A tyrosine sits in a loop just past a short strand of FlhA, a component of the bacterial flagellar export apparatus. Around it lie isoleucines, the glycine-led start of a helix and an acidic stretch of loop. This was the site addressed by an 82-residue helical minibinder. Every structure and every verdict on binding here came from computation, not experiment.

Target sequence: MPVITLIPELEQILHQTMQASGGESAGIEPGLAERLQTSLSQATQEQELKGEPAVLLTSGVLRSTLAKFVKNTIPSLRVLSYQEIPDEKQIRIVQAVGN

Starting binder sequence: SMSPRAKLYKLAIFAVKLEIKFVAGLIKKGYIKSAKKEIEEYSERYTSLLNRLKRKPTEESKELMEFLEKALKKLKEFKKEV

The two are predicted to dock like this:
Amino acid sequence: MPVITLIPELEQILHQTMQASGGESAGIEPGLAERLQTSLSQATQEQELKGEPAVLLTSGVLRSTLAKFVKNTIPSLRVLSYQEIPDEKQIRIVQAVGN
Amino acid sequence: SMSPRAKLYKLAIFAVKLEIKFVAGLIKKGYIKSAKKEIEEYSERYTSLLNRLKRKPTEESKELMEFLEKALKKLKEFKKEV
């Protein structure tokens, strides 16, 4: 199963943002939200052009927030946490997103 | 170089570290209801993952299993604080 990840620095920034807002998903800064949507949309499109699924792996803190974040704008992108991967599933990291 | 599975486990350890730090920060800032919610959720997830890994342990999963045990102990400590 091919998977997309966030670079560690971006994941840390998103965690800090969530912490500052008390764990609420509405805390993502608009500028960061725009860049994140653009990067995830591009990574999703690249997978679709290959005829492969688009799956984002992230931490449990971010999983539901990111799933809601992309639901309407990138509906083909599936979001899972690192811990949700079944033991029998083979994983191939195809891209790490972030700046 | 590391296999794809080993890389995934290293990322999982990184995520667990961030999740523990996230909960500690919620407690420190006084977001107690949120901290209680996350403690319960992460305890369940770490326990479930640890049990799955224990059924078929590998050299690649060893470090993650050890870190999950430490994380579960830390969550028990946080639970006493809230």

In the starting model, binder helix 1 ran across the site, with L8 against target I85 and I91, L11 and A15 against that tyrosine, Y82, and E19 at the backbone of target G60. Binder F22 lay farther along, against target M18, Q19 and V61. From helix 2, R52 reached target D87. Each design made two substitutions in the incumbent, the best binder so far, so their effects could not be cleanly separated.

The first design, K7L with F22L, was predicted to be deleterious. K7 had rested against target I93, while the ring of F22 had spanned target M18, Q19, G23 and V61. The variant could not be placed reliably. A leucine may be too small to cover that patch, although the loss of K7 could also have mattered.

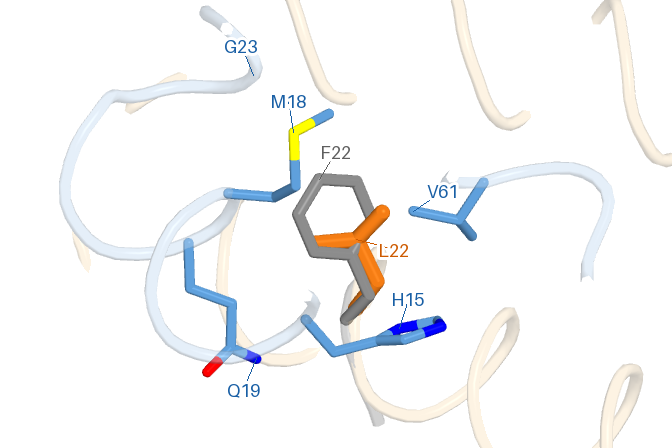
F22L is shown by target H15, M18, Q19 and V61, with the old side chain gray, the new one orange and the target's residues blue. Here and below, any dashes link polar atoms that lie close in one sampled model; the text goes by what most predictions agree on, which may be fewer bonds.

P4E with R45D was predicted to be neutral. In helix 1, P4 had only grazed target I91, whereas E4 lay along I91 and R92 and hydrogen-bonded to the I93 backbone. In helix 2, position 45 stayed marginal, and R52 lost its bond to the target I85 backbone. The new contacts brought no net gain, and the starting binder remained the incumbent.

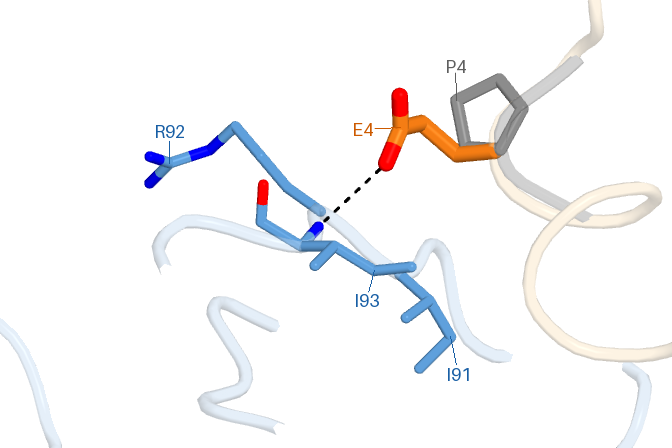
P4E is shown by target I91, R92 and I93.

For L11D with L49Q, the prediction was strongly beneficial. D11 lay against target Y82 as the leucine had, while Q49, in helix 2, settled against target Q83, which L49 had hardly reached. Binder L8 also gained contact with Y82. A polar amide plausibly suits a neighbouring glutamine better than leucine does, though these modest shifts do not fully explain so large a gain. This design became the incumbent.

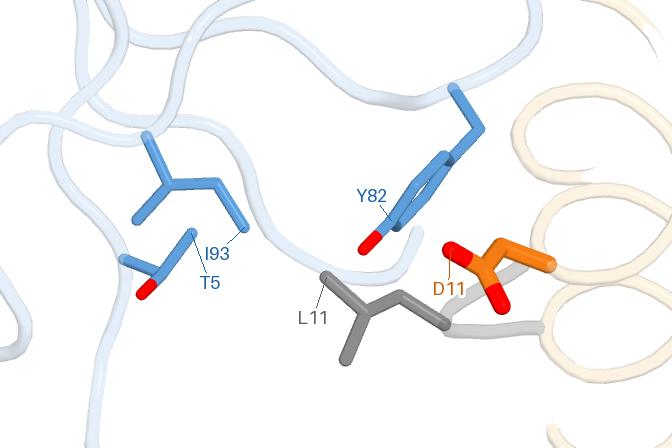
L11D is shown by target T5, Y82 and I93.

E38G with E41K, both in helix 2, was predicted to be very harmful. E41 had hydrogen-bonded to target S64, but K41 only brushed G60, and position 38 lost its faint contact. Glycine may have loosened the helix, and lysine may be unwelcome near target R63.

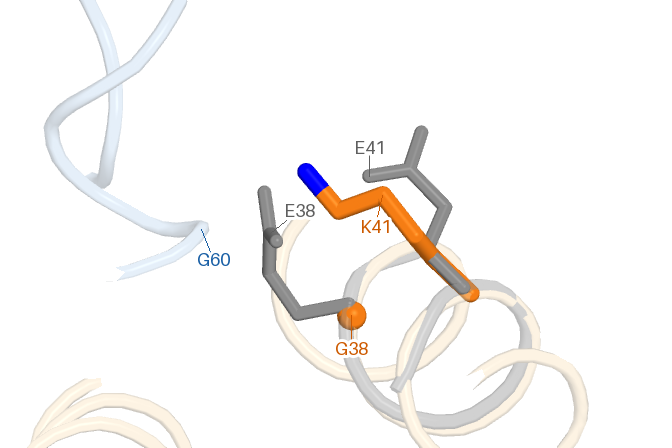
E41K and E38G are shown by target G60, with the old binder laid onto the new pose.

Next came P4F with E19Y, predicted to be highly deleterious. P4 had been peripheral, but E19 had hydrogen-bonded to the backbone of target G60. No dependable complex emerged. Backbone NH groups at the start of a helix generally welcome a carboxylate, which a bulky tyrosine would replace poorly.

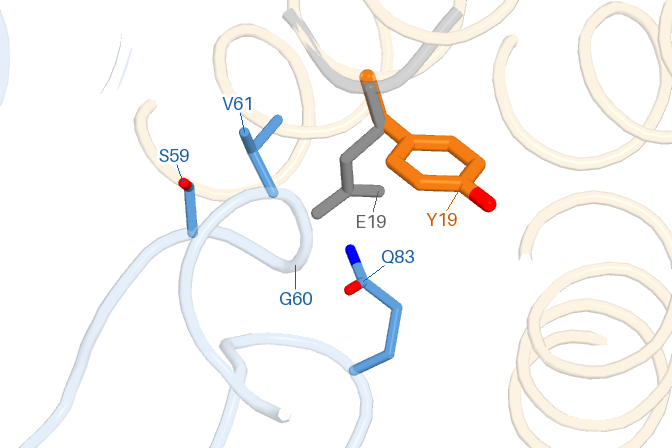
E19Y is shown by target S59, G60 and V61, with the variant laid onto the earlier design's pose.

The helix 2 pair E41M and L53F was also predicted to be very harmful. M41 gave up the hydrogen bond to target S64, and F53 pressed against target D87, which the leucine had only skimmed. An aromatic ring may be a poor neighbour for that carboxylate. Both replacements of E41 had now lost the S64 bond, suggesting that it was useful.

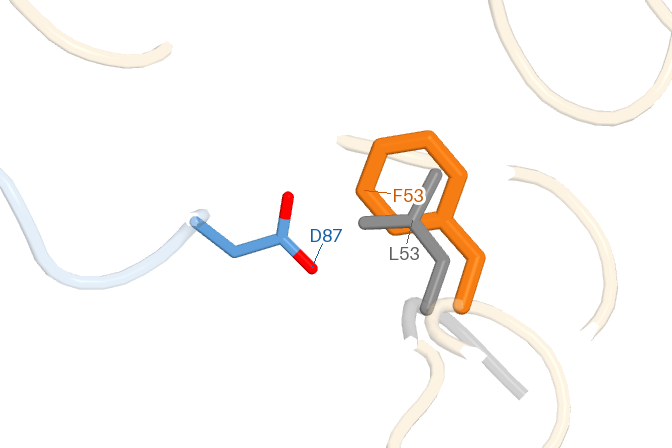
L53F is shown by target D87.

Combining E19M with L26M gave a strongly deleterious prediction. The model offered no trustworthy arrangement of the two chains. L26, late in helix 1, had covered target G22. Methionine at 19 keeps roughly the reach of glutamate without its charged oxygens, so the missing partner for target G60 was a plausible cause.

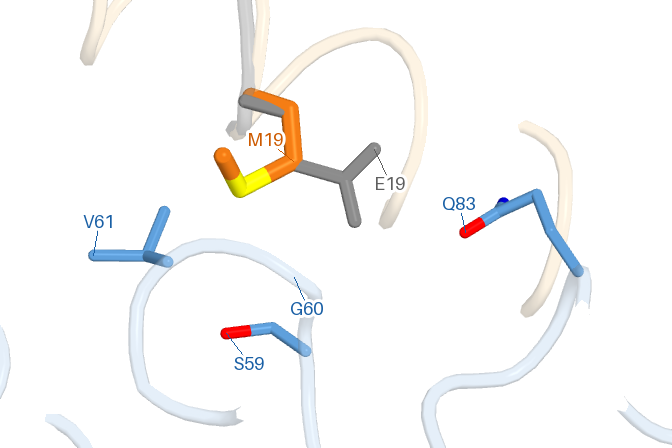
E19M is shown by target S59, G60 and V61, with the variant laid onto the earlier design's pose.

L8Y with Y31L was predicted to be severely harmful. L8 had nestled between target Y82 and I91. Y31, in the loop joining the helices, had lain over target S21 and G22 and bonded to the A20 backbone. With the variant's placement uncertain, crowding at 8 and the lost hydroxyl at 31 both remained possible explanations.

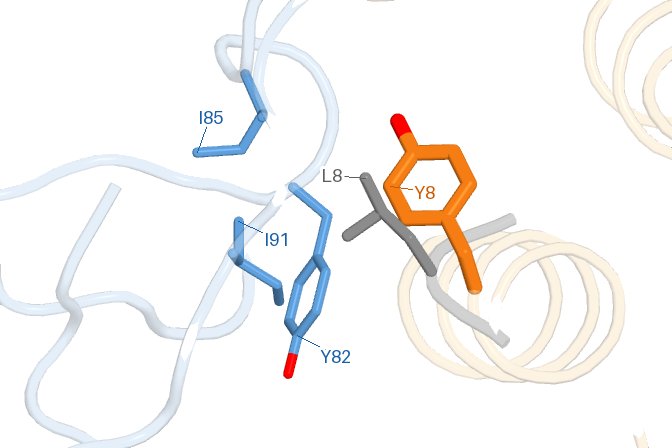
L8Y is shown by target Y82, I85 and I91, with the variant laid onto the earlier design's pose.

The prediction for L8E with Y9F was likewise highly deleterious. Again the binder found no convincing position. Y9 had made only glancing contact with target D87, so suspicion fell on placing a charge between target Y82 and I91. Together, the tyrosine and glutamate variants suggested that position 8 needs a compact, nonpolar side chain.

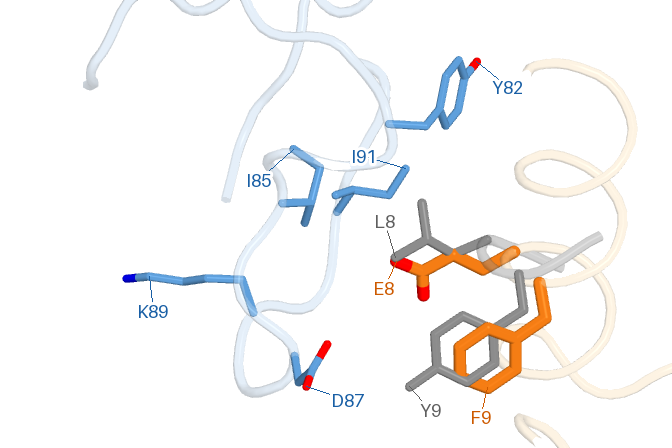
L8E and Y9F are shown by target Y82, I85, D87 and I91, with the variant laid onto the earlier design's pose.

R5E with E19D was predicted to be harmless, but no improvement. R5, early in helix 1, had bonded to the backbone of target D87 and K89, and E5 made no lasting contact. The shorter D19 kept the bond to target G60 and added one to the V61 backbone. A loss and a gain may have cancelled, and the incumbent stood.

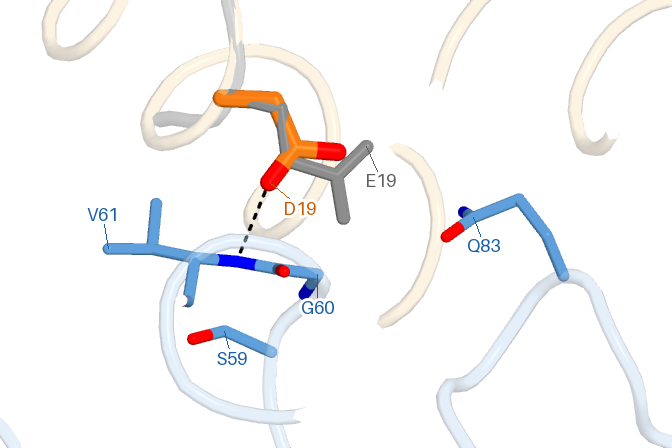
E19D is shown by target S59, G60 and V61.

V16L with R45Y was predicted to be strongly deleterious. V16 had sat at the fringe of target Q83. R45 had lain along Q83 and formed a salt bridge with target E84, despite the nearby positive charge of R63. The variant's binding mode was unresolved. Since aspartate at 45 had been tolerated in the starting binder, added bulk at either position seemed a likelier cause than lost charge alone.

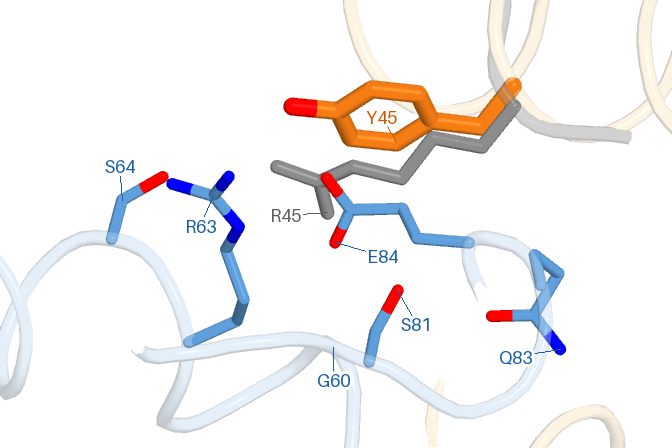
R45Y is shown by target R63, Q83 and E84, with the variant laid onto the earlier design's pose.

Pairing E19I with F22L was predicted to be very harmful. It removed both the carboxylate at target G60 and the ring against target M18, Q19 and V61, and no reliable complex was found. The result echoed earlier designs at both positions without apportioning the blame.

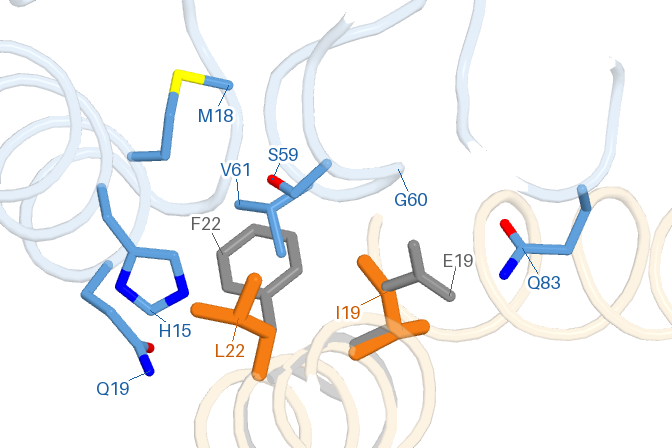
F22L and E19I are shown by target M18, Q19, G60 and V61, with the variant laid onto the earlier design's pose.

F14Y with E19D was predicted to be beneficial. Neither ring at position 14, in helix 1, held a steady contact at this stage. D19 again bonded to the backbone of target G60 and V61, and binder A12 came against target Y82. The contacts pointed to aspartate fitting the start of the target helix better, though a contribution from Y14 could not be excluded. Both substitutions entered the incumbent.

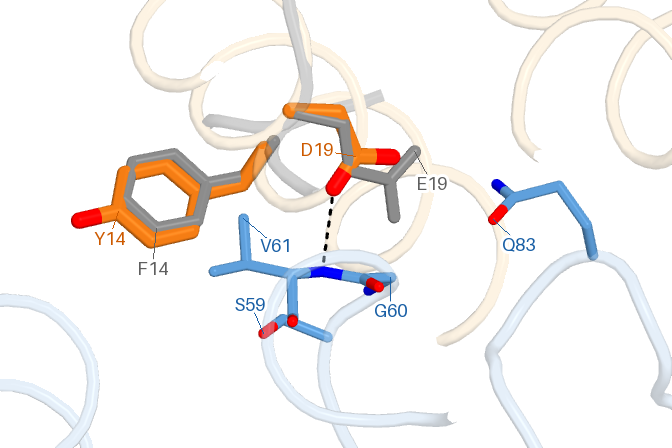
E19D and F14Y are shown by target S59, G60 and V61.

A12E with R52Q drew a severely deleterious prediction. A12 had sat against target Y82, while R52 had joined a salt bridge with target D87 to a hydrogen bond with the Q83 backbone. The variant could not be positioned with any certainty. Glutamate may not fit where alanine did, and glutamine lacks the charge and reach of arginine.

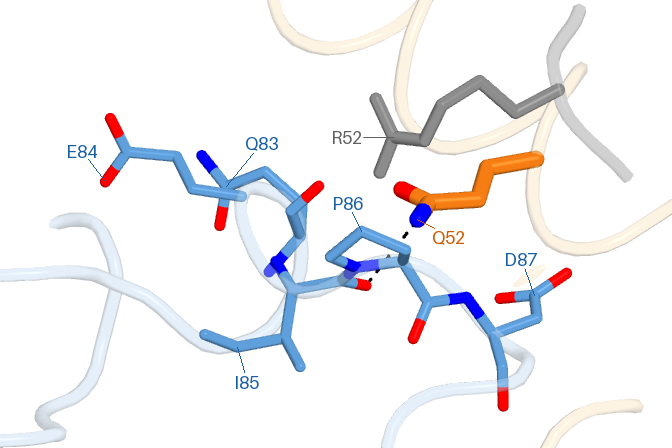
R52Q is shown by target Q83, I85 and D87.

Y46W with R52K, both in helix 2, was predicted to be highly harmful. W46 lay against target Q83 as the tyrosine had, but K52 lost the Q83 backbone bond and scarcely met target D87. Positive charge alone was apparently insufficient; the broad guanidinium of arginine may be needed to engage both partners.

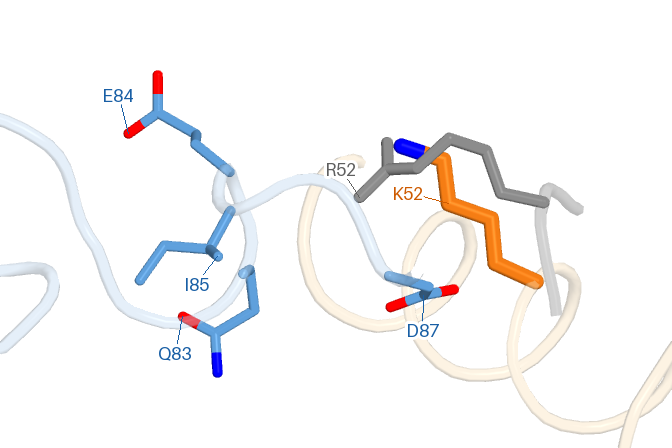
R52K is shown by target Q83, I85 and D87.

D11K with Y42L was predicted to be helpful. The longer K11 kept target Y82 and extended to T5 and I93. In helix 2, L42 added target V61 to the G60 contact that tyrosine had made, and binder L8 picked up target L57 and I85, although E41 lost its S64 bond. Position 11 had now accepted both charges, so the reach of lysine probably mattered more than its sign. This design took over as incumbent.

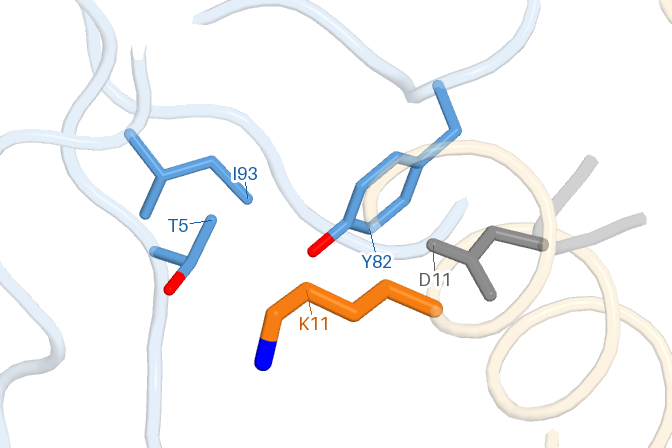
D11K is shown by target T5, Y82 and I93.

R5E with L18A was predicted to be deleterious. E5 abandoned the bonds that R5 had made to the backbone of target P86 and K89, perhaps repelled by that acidic loop. In helix 1, L18 had covered target E11, Q12 and H15, whereas A18 just brushed H15. Either loss could have contributed.

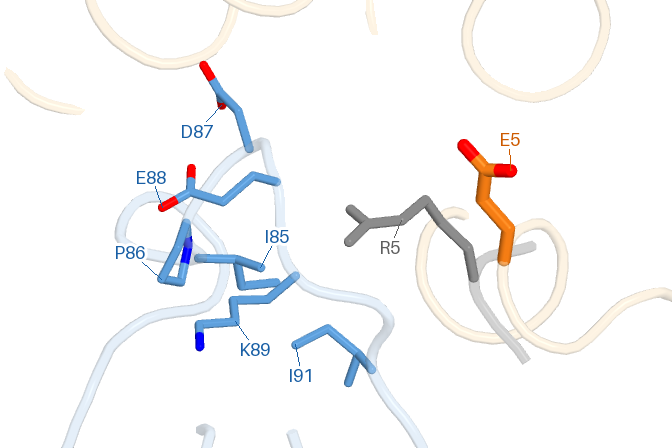
R5E is shown by target P86, D87, E88 and K89.

The best design overall was therefore the incumbent carrying L11K, F14Y, E19D, Y42L and L49Q. It had a confidently modelled interface and was predicted to bind far better than the starting binder.

Final binder sequence: SMSPRAKLYKKAIYAVKLDIKFVAGLIKKGYIKSAKKEIEELSERYTSQLNRLKRKPTEESKELMEFLEKALKKLKEFKKEV

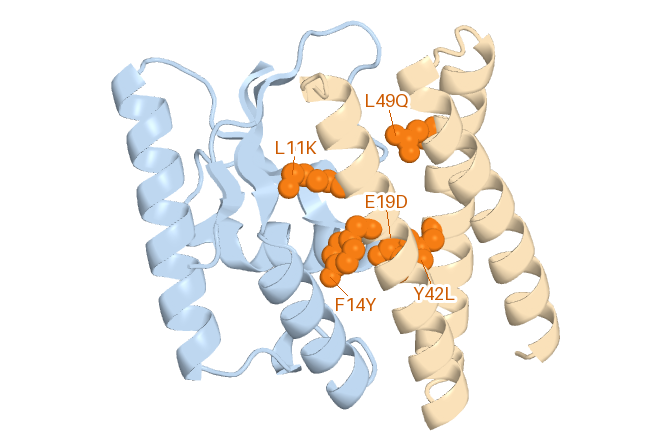
The final complex is shown with the target pale blue, the binder pale orange and the side chains that differ from the start as orange spheres.

Across these paired substitutions, the predictions favored a nonpolar core around target Y82: leucine at binder position 8, small residues at 12 and 15, and a long side chain at 11 reaching T5 and I93. At the start of the target's G60 helix, they favored a carboxylate at 19, apparently best as aspartate, with leucine nearby at 42. L18 and F22 covered the target helix bearing H15 and Q19, and Y14 ultimately bonded to the target P8 backbone. Along the target loop from Q83 to K89, glutamine at 49 and arginines at 5 and 52 supplied hydrogen bonds and complementary charge. The predictions argued against bulk or charge at 8, uncharged replacements at 19, smaller side chains at 18 or 22, and trading arginine at 52 for glutamine or even lysine.